Mutations in a minibinder against a bacterial RNase H type-1 domain-containing protein

Target sequence: MAKHQLVIFCDGGARGNPGSAAAAFVVKDGAGNIQGKRGKLFDKLRARPFDYAPLGKLGAGRARPFDYAQGKFLGVTTNNVAEYQAVVEALAWIKGNLTQGTDLANLEIRFYLDSSLVVNQLRGKFKVKDRKLRDLLAEVRGRERELGAVRISYDYVPREENSEADRTVNETLDRVMGRM

Starting binder: NETLETIDEALRYLAANGTLSAAERRKVRRLRRQYERYRRKYDRDGSLSASEWAAVEAIMFQLGYLV

The predicted pose of the binder on its target:
Amino acid sequence: MAKHQLVIFCDGGARGNPGSAAAAFVVKDGAGNIQGKRGKLFDKLRARPFDYAPLGKLGAGRARPFDYAQGKFLGVTTNNVAEYQAVVEALAWIKGNLTQGTDLANLEIRFYLDSSLVVNQLRGKFKVKDRKLRDLLAEVRGRERELGAVRISYDYVPREENSEADRTVNETLDRVMGRM
Amino acid sequence: NETLETIDEALRYLAANGTLSAAERRKVRRLRRQYERYRRKYDRDGSLSASEWAAVEAIMFQLGYLV
Repeated sequence: MAKHQLVIFCDGGARGNPGSAAAAFVVKDGAGNIQGKRGKLFDKLRARPFDYAPLGKLGAGRARPFDYAQGKFLGVTTNNVAEYQAVVEALAWIKGNLTQGTDLANLEIRFYLDSSLVVNQLRGKFKVKDRKLRDLLAEVRGRERELGAVRISYDYVPREENSEADRTVNETLDRVMGRM
Repeated sequence: NETLETIDEALRYLAANGTLSAAERRKVRRLRRQYERYRRKYDRDGSLSASEWAAVEAIMFQLGYLV
């Protein structure tokens, strides 16, 4: 069993299909263990783009101040492309921010998405017929290889359990479209 | 259930996708009818047998090849 687990929620969405789209990921501090070791895995990360956002107190609680979230505007594309791009962006972020010398054999990265179709494509259970999605899957595979010995999994979560990533998508779109 | 959610999502995707051939559309319609019989049983009984789950999973994979 890996000694360290990163939990990452991904979402992508478009307003229209195709439409103005964004991808987002949220890095959770794990069930308390990684929070105490955040500096060891991501020494250079001190601030989060979203840590000042008023998430308020929801029935189950509010977003933790230590979560890291990133949203990226994609221009005009489709929902499924945006969901794949969220995974691509998260993998690239991990590669660029992981502390040198991290024991990758003891690190597990667990991705959650609210599209079971995309999860099954990422798990390799489905072939991908759509050329754009096949290219994105190939990019995901390349970035997984760049991370080396890290164990990576993709799992489904219901939409209501992906609310932080969904909010990040919508806030990204609101910033871009509200300026227009 | 993840298998049922996957089938529902695949059917929604394929319904919106205008690139299917006529033969592919016929296959999707056949698979959807087969799936709906199992789905009605699951909704009624709360369960399916192991052989019924295997049949549902085969439908899922056939739809997955079309996405």

All structures and binding changes described here were computed, and none was observed in an experiment.

Trial 1. Tyrosine 13 to isoleucine and glutamate 24 to alanine were checked in silico and looked like a downgrade. Binder Tyr13, in helix 1, had packed on target Leu117, and Glu24, in helix 2, had formed a salt bridge with target Lys129. The variant had no reliable pose. Losing the aromatic ring, the charge or both could have been responsible.

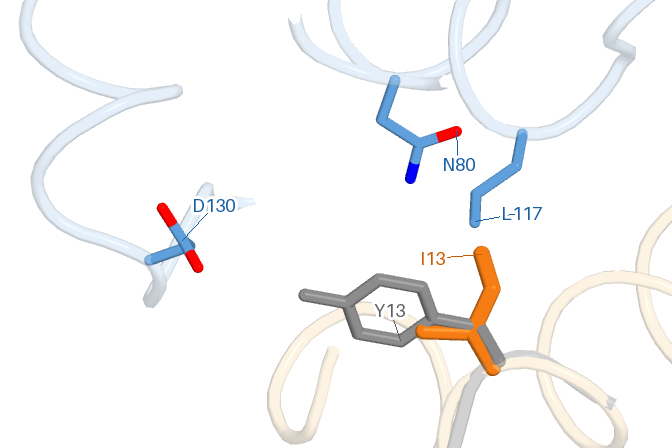
Tyrosine 13 to isoleucine, overlaid on the reference pose near target Asn80, Leu117 and Asp130, with the old side chain gray, the new one orange and target residues blue. These views use one predicted model apiece and draw its polar contacts as dashes; some don't hold up in repeat predictions, and the text doesn't count them.

Trial 2. With glycine 64 to phenylalanine and valine 67 to alanine, the binder's predicted hold on the target was weaker. Gly64, in helix 3, had grazed target Phe126 and Lys127. The terminal Val67 had packed on target Leu117 and shared a backbone hydrogen bond with Lys129. No dependable pose emerged, perhaps because the ring crowded the target or alanine offered too little packing.

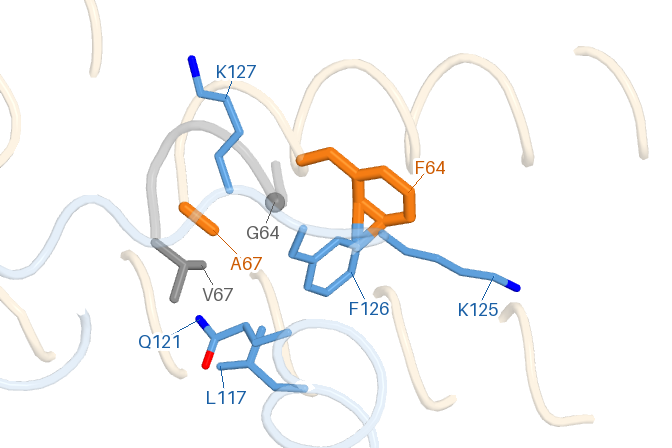
Glycine 64 to phenylalanine and valine 67 to alanine, near target Leu117, Phe126 and Lys127.

Trial 3. Relative to the reference, still the starting design, glutamate 2 to aspartate with glycine 64 to aspartate weakened the modelled association. Binder Glu2 had formed a salt bridge with target Arg123 and packed on Tyr156. Aspartate kept that charge but shortened its reach, while position 64 gained a charged side chain close to the target. The variant's placement was uncertain, and the two effects could not be separated.

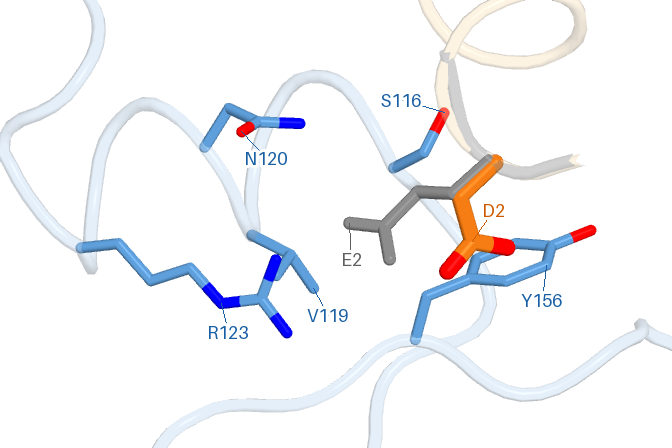
Glutamate 2 to aspartate, overlaid on the reference pose near target Arg123 and Tyr156.

Trial 4. Lysine 41 to arginine was expected to leave the complex about as stable as before. Neither side chain made lasting contact with the target from this helix 2 position, and the positive charge was preserved. Binder Tyr13 picked up packing on target Leu133 without evident benefit, and the reference stayed the same.

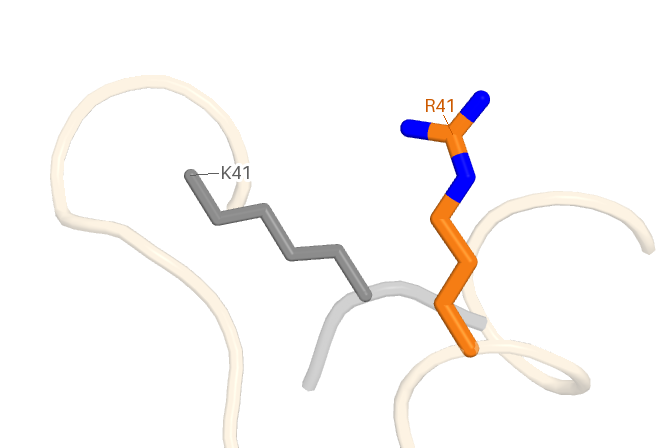
Lysine 41 to arginine, with no target residue close enough to draw.

Trial 5. Alanine 10 to threonine: a better binder, by prediction. In helix 1, Ala10 had brushed target Leu117, and Thr10 brushed both Leu117 and Phe126. Elsewhere, binder Gly64 gained a backbone hydrogen bond with Lys127, Val67 packed on Phe126 and Tyr13 on Asn80, while Thr6 lost its backbone hydrogen bond to Ser116. The slightly larger side chain may have settled the binder against this hydrophobic patch. The variant became the reference.

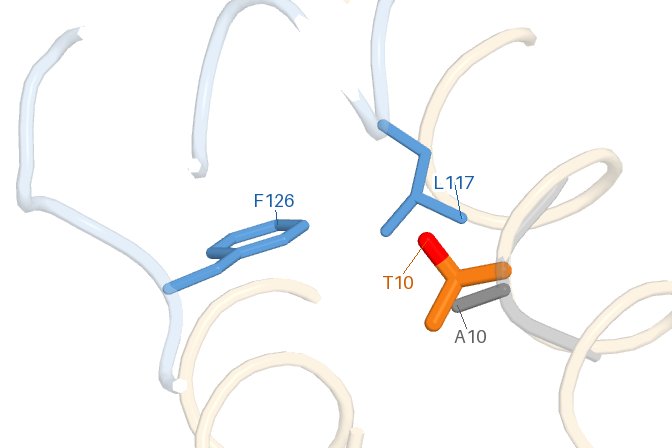
Alanine 10 to threonine, beside target Leu117 and Phe126.

Trial 6. Checked in silico, glycine 64 to tyrosine looked like a large downgrade. The backbone of binder Gly64 had bonded to that of target Lys127, and with tyrosine the model found no convincing pose. Such a close approach probably left little room for a side chain, which also fitted the earlier phenylalanine and aspartate variants.

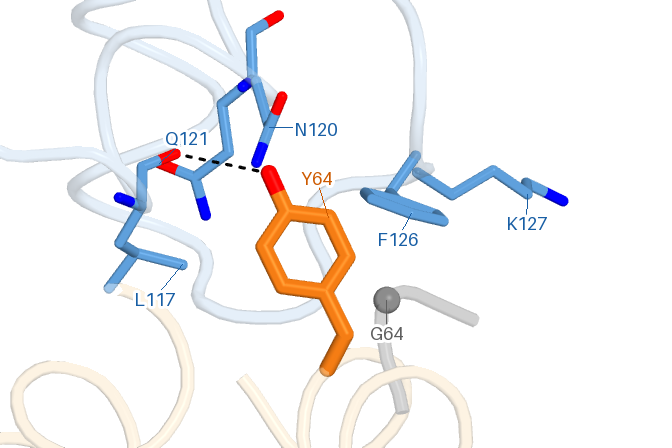
Glycine 64 to tyrosine, near target Gln121, Phe126 and Lys127.

Trial 7. In the threonine 6 to proline variant, the computed hold on the target was much weaker. Binder Thr6 had hydrogen-bonded to target Ser116 and packed on Phe126, and the variant could not be placed with confidence. Proline lacks both a hydroxyl and a backbone amide hydrogen, so it may have removed the bond and distorted helix 1 as well.

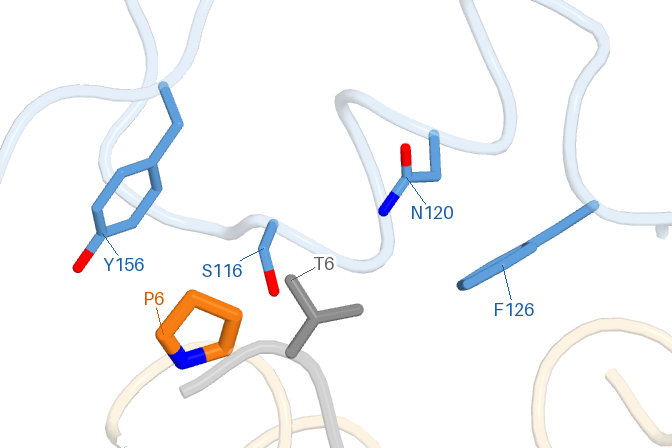
Threonine 6 to proline, near target Ser116, Asn120 and Phe126.

Trial 8. Relative to the reference, tyrosine 13 to alanine with valine 67 to isoleucine greatly weakened the predicted association. Binder Tyr13 had packed on target Asn80 and Leu117, and Val67 on Leu117 and Phe126. No reliable pose remained. Removing the ring was the more drastic change, but the extra bulk of isoleucine could also have mattered.

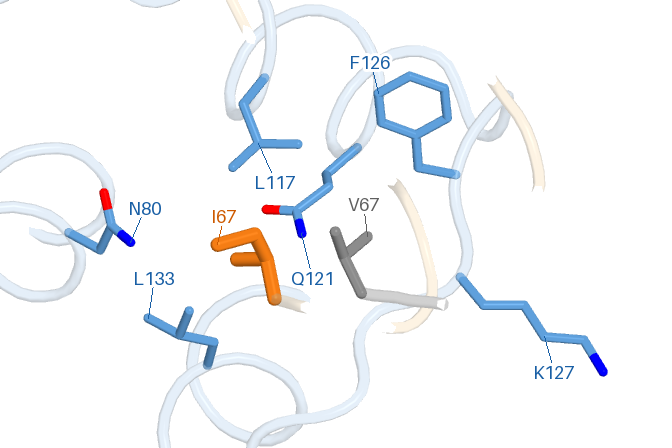
Valine 67 to isoleucine, near target Leu117, Phe126 and Lys127.

Trial 9. Glutamate 5 to aspartate with phenylalanine 61 to asparagine was expected to strengthen the complex greatly. Binder Asp5, like Glu5, only skimmed target Ser116 and Tyr156. In helix 3, Phe61 had packed on target Phe126, whereas Asn61 just grazed Lys125, and Tyr13 lost its packing on Asn80. These contacts did not explain the gain, and neither mutation was tested alone. Both were carried into the new reference.

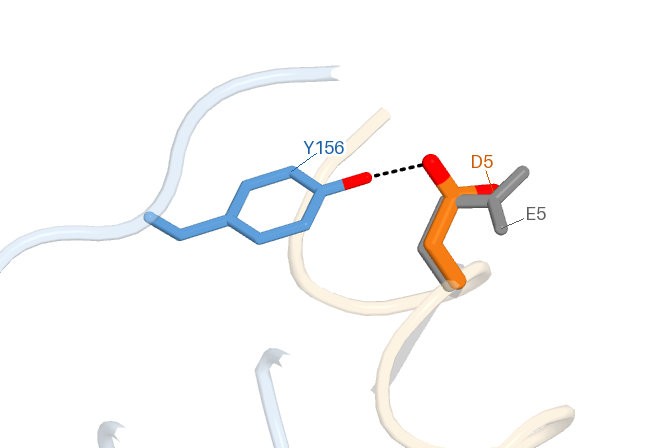
Glutamate 5 to aspartate, beside target Tyr156.

Trial 10. Glutamate 2 to valine: a much worse binder in the model. In this reference, binder Glu2 packed on target Tyr156, and with valine the pose became uncertain. A long acidic side chain seemed to suit this spot near target Arg123, and valine offered neither the reach nor the charge.

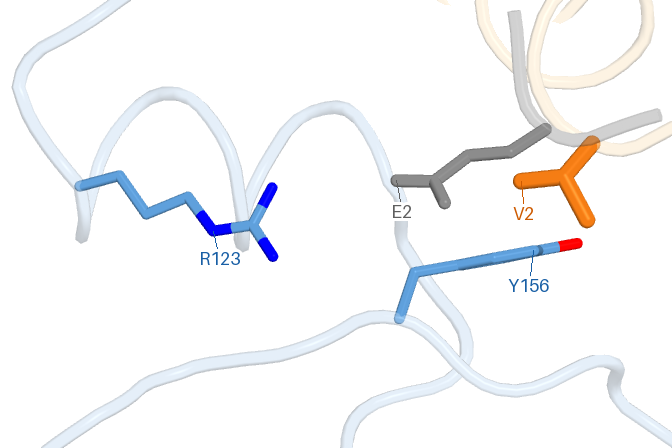
Glutamate 2 to valine, overlaid on the reference pose near target Arg123 and Tyr156.

Trial 11. Glutamate 2 to alanine and leucine 66 to glutamine, checked together in silico, looked like a large downgrade. Binder Glu2 had rested on target Tyr156, and Leu66, at the end of helix 3, had made a backbone hydrogen bond to target Lys129. The variant lacked a trustworthy pose. Another shortening at position 2 fitted the earlier losses there, although Gln66 may have contributed.

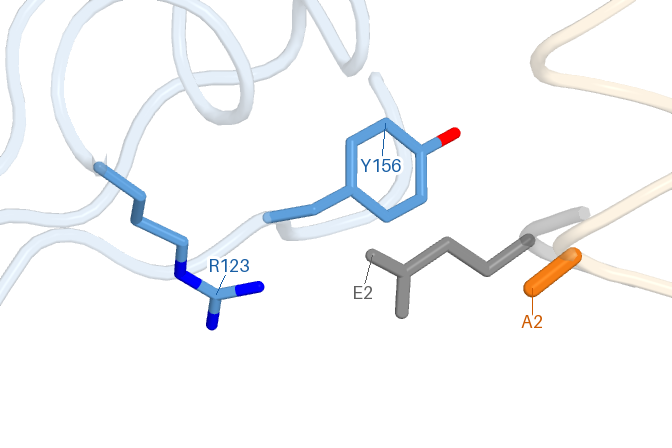
Glutamate 2 to alanine, near target Arg123 and Tyr156.

Trial 12. With glycine 64 to valine and valine 67 to tyrosine, the predicted hold was far weaker. Binder Gly64 and Val67 had bonded backbone to backbone with target Lys127 and Lys129, respectively, and Val67 had packed on Leu117, Phe126 and Lys127. Both mutations added bulk where the chains ran close together, a plausible reason why no clear pose was found.

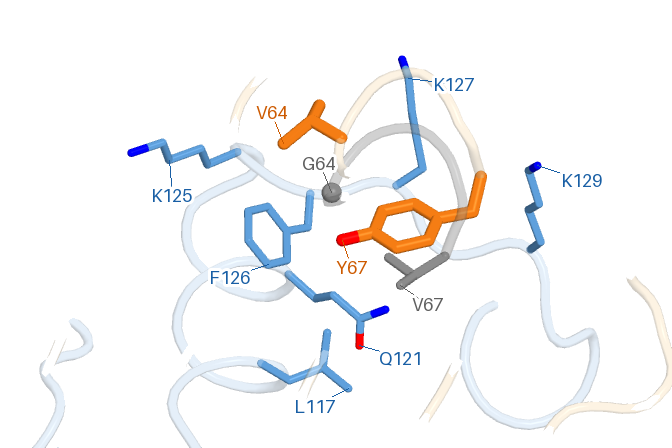
Glycine 64 to valine and valine 67 to tyrosine, overlaid on the reference pose near target Leu117, Phe126, Lys127 and Lys129.

Trial 13. Relative to the reference, glutamate 9 to leucine with tyrosine 13 to alanine sharply weakened the computed association. Binder Glu9 had hydrogen-bonded to target Ser115 and Ser116 and to the backbone of Ser116 and Leu117, which a leucine side chain cannot do. Alanine also removed the ring that had packed on Leu117. The variant had no dependable placement, and either loss might have sufficed.

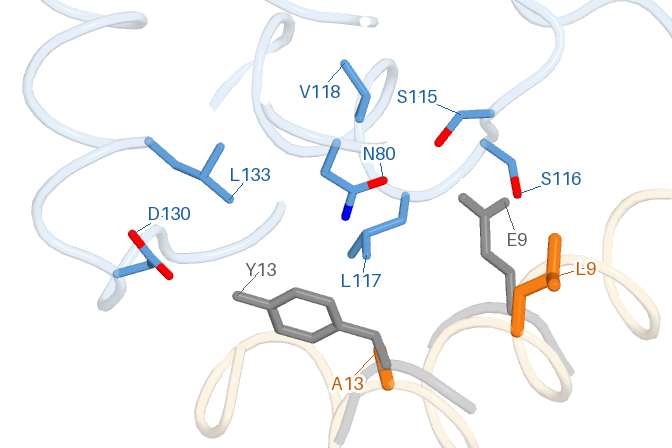
Glutamate 9 to leucine and tyrosine 13 to alanine, overlaid on the reference pose near target Ser115, Ser116 and Leu117.

Trial 14. Serine 51 to aspartate was expected to strengthen the complex. Neither residue made steady contact with the target. Elsewhere, binder Asp5 gained packing on target Tyr156, and Val67 lost its packing on Leu117. The effect was presumably indirect, perhaps because a negative charge near the start of helix 3 stabilized that helix. This variant became the reference.

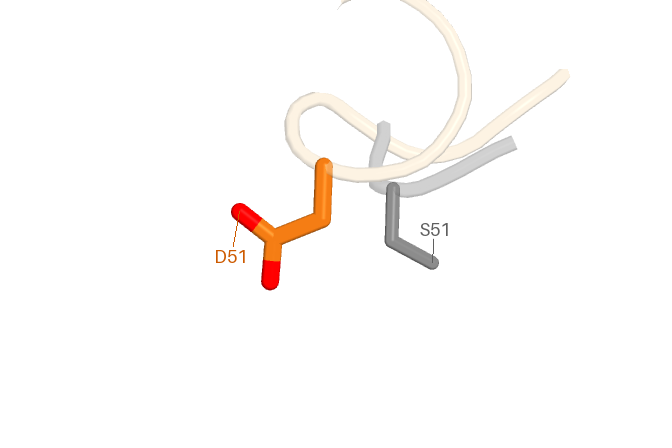
Serine 51 to aspartate, with no target residue close enough to draw.

Trial 15. Threonine 6 to leucine: a much worse predicted binder. Leu6 kept the packing on target Ser116 and Phe126 and also reached Leu117, as did binder Val67, but the threonine's hydrogen bond to Ser116 was gone. Binder Glu9 also lost a hydrogen bond to Ser116, and Asp5 lost its bond and packing with Tyr156. As with proline, the result suggested that this site needed a small side chain able to hydrogen-bond.

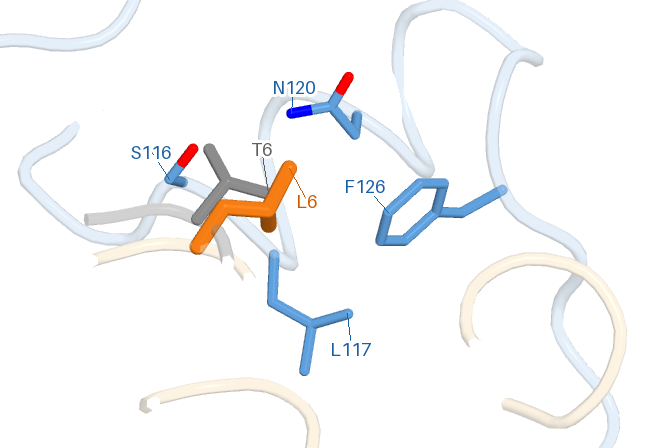
Threonine 6 to leucine, near target Ser116, Leu117 and Phe126.

Trial 16. Checked in silico, glutamate 57 to aspartate looked like a downgrade. In helix 3, Glu57 had lightly touched target Lys125, while Asp57 made no lasting contact. The shorter side chain may have weakened a charge attraction, though so faint a contact was only a tentative explanation. The mutation was not kept.

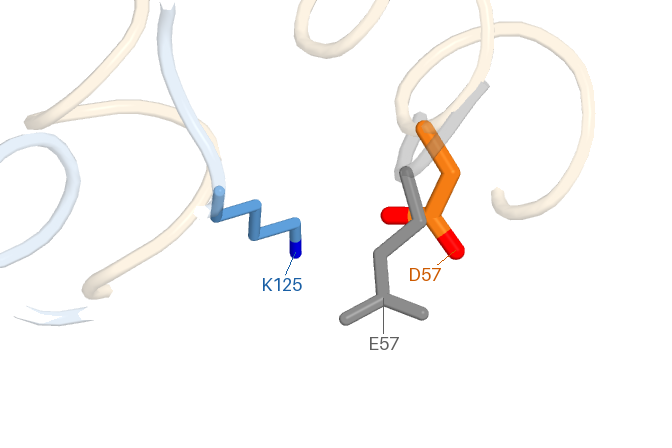
Glutamate 57 to aspartate, near target Lys125.

The best design came from trial 14 and carried glutamate 5 to aspartate, alanine 10 to threonine, serine 51 to aspartate and phenylalanine 61 to asparagine. It was predicted to bind far better than the starting design, with a confidently modelled interface.

Final binder: NETLDTIDETLRYLAANGTLSAAERRKVRRLRRQYERYRRKYDRDGSLSADEWAAVEAIMNQLGYLV

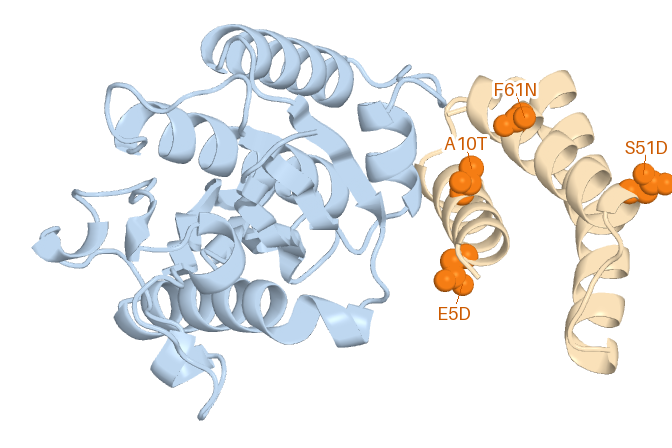
The final complex, with the target pale blue, the binder pale orange and side chains that differ from the start as orange spheres.

Along helix 1, the predictions favored polar side chains of the right length: long, acidic Glu2 against target Arg123 and Tyr156, small, hydroxyl-bearing Thr6 at Ser116, and Glu9 bonding with Ser115 to Leu117. Binder Thr10 and Tyr13 packed on target Leu117, and Asp5 bonded to Tyr156. From helix 2, acidic Glu24 paired with target Lys129. The evidence for Asp5, Glu9, Tyr13 and Glu24 came only from contacts and paired mutations.

At the binder's C-terminal end, the predictions favored a close fit to the target's Lys125 to Lys129 loop. Binder Gly64 and Val67 supplied backbone hydrogen bonds, nonpolar Met60 and Val67 packed on target Phe126, and Tyr65 packed on Lys127. Position 61 did not need an aromatic ring, and aspartate was preferred to serine at position 51, outside the interface. The changes to avoid were adding a side chain at position 64, shortening Glu2 or Glu57, and trading the hydrogen bonds of helix 1 for hydrophobic bulk.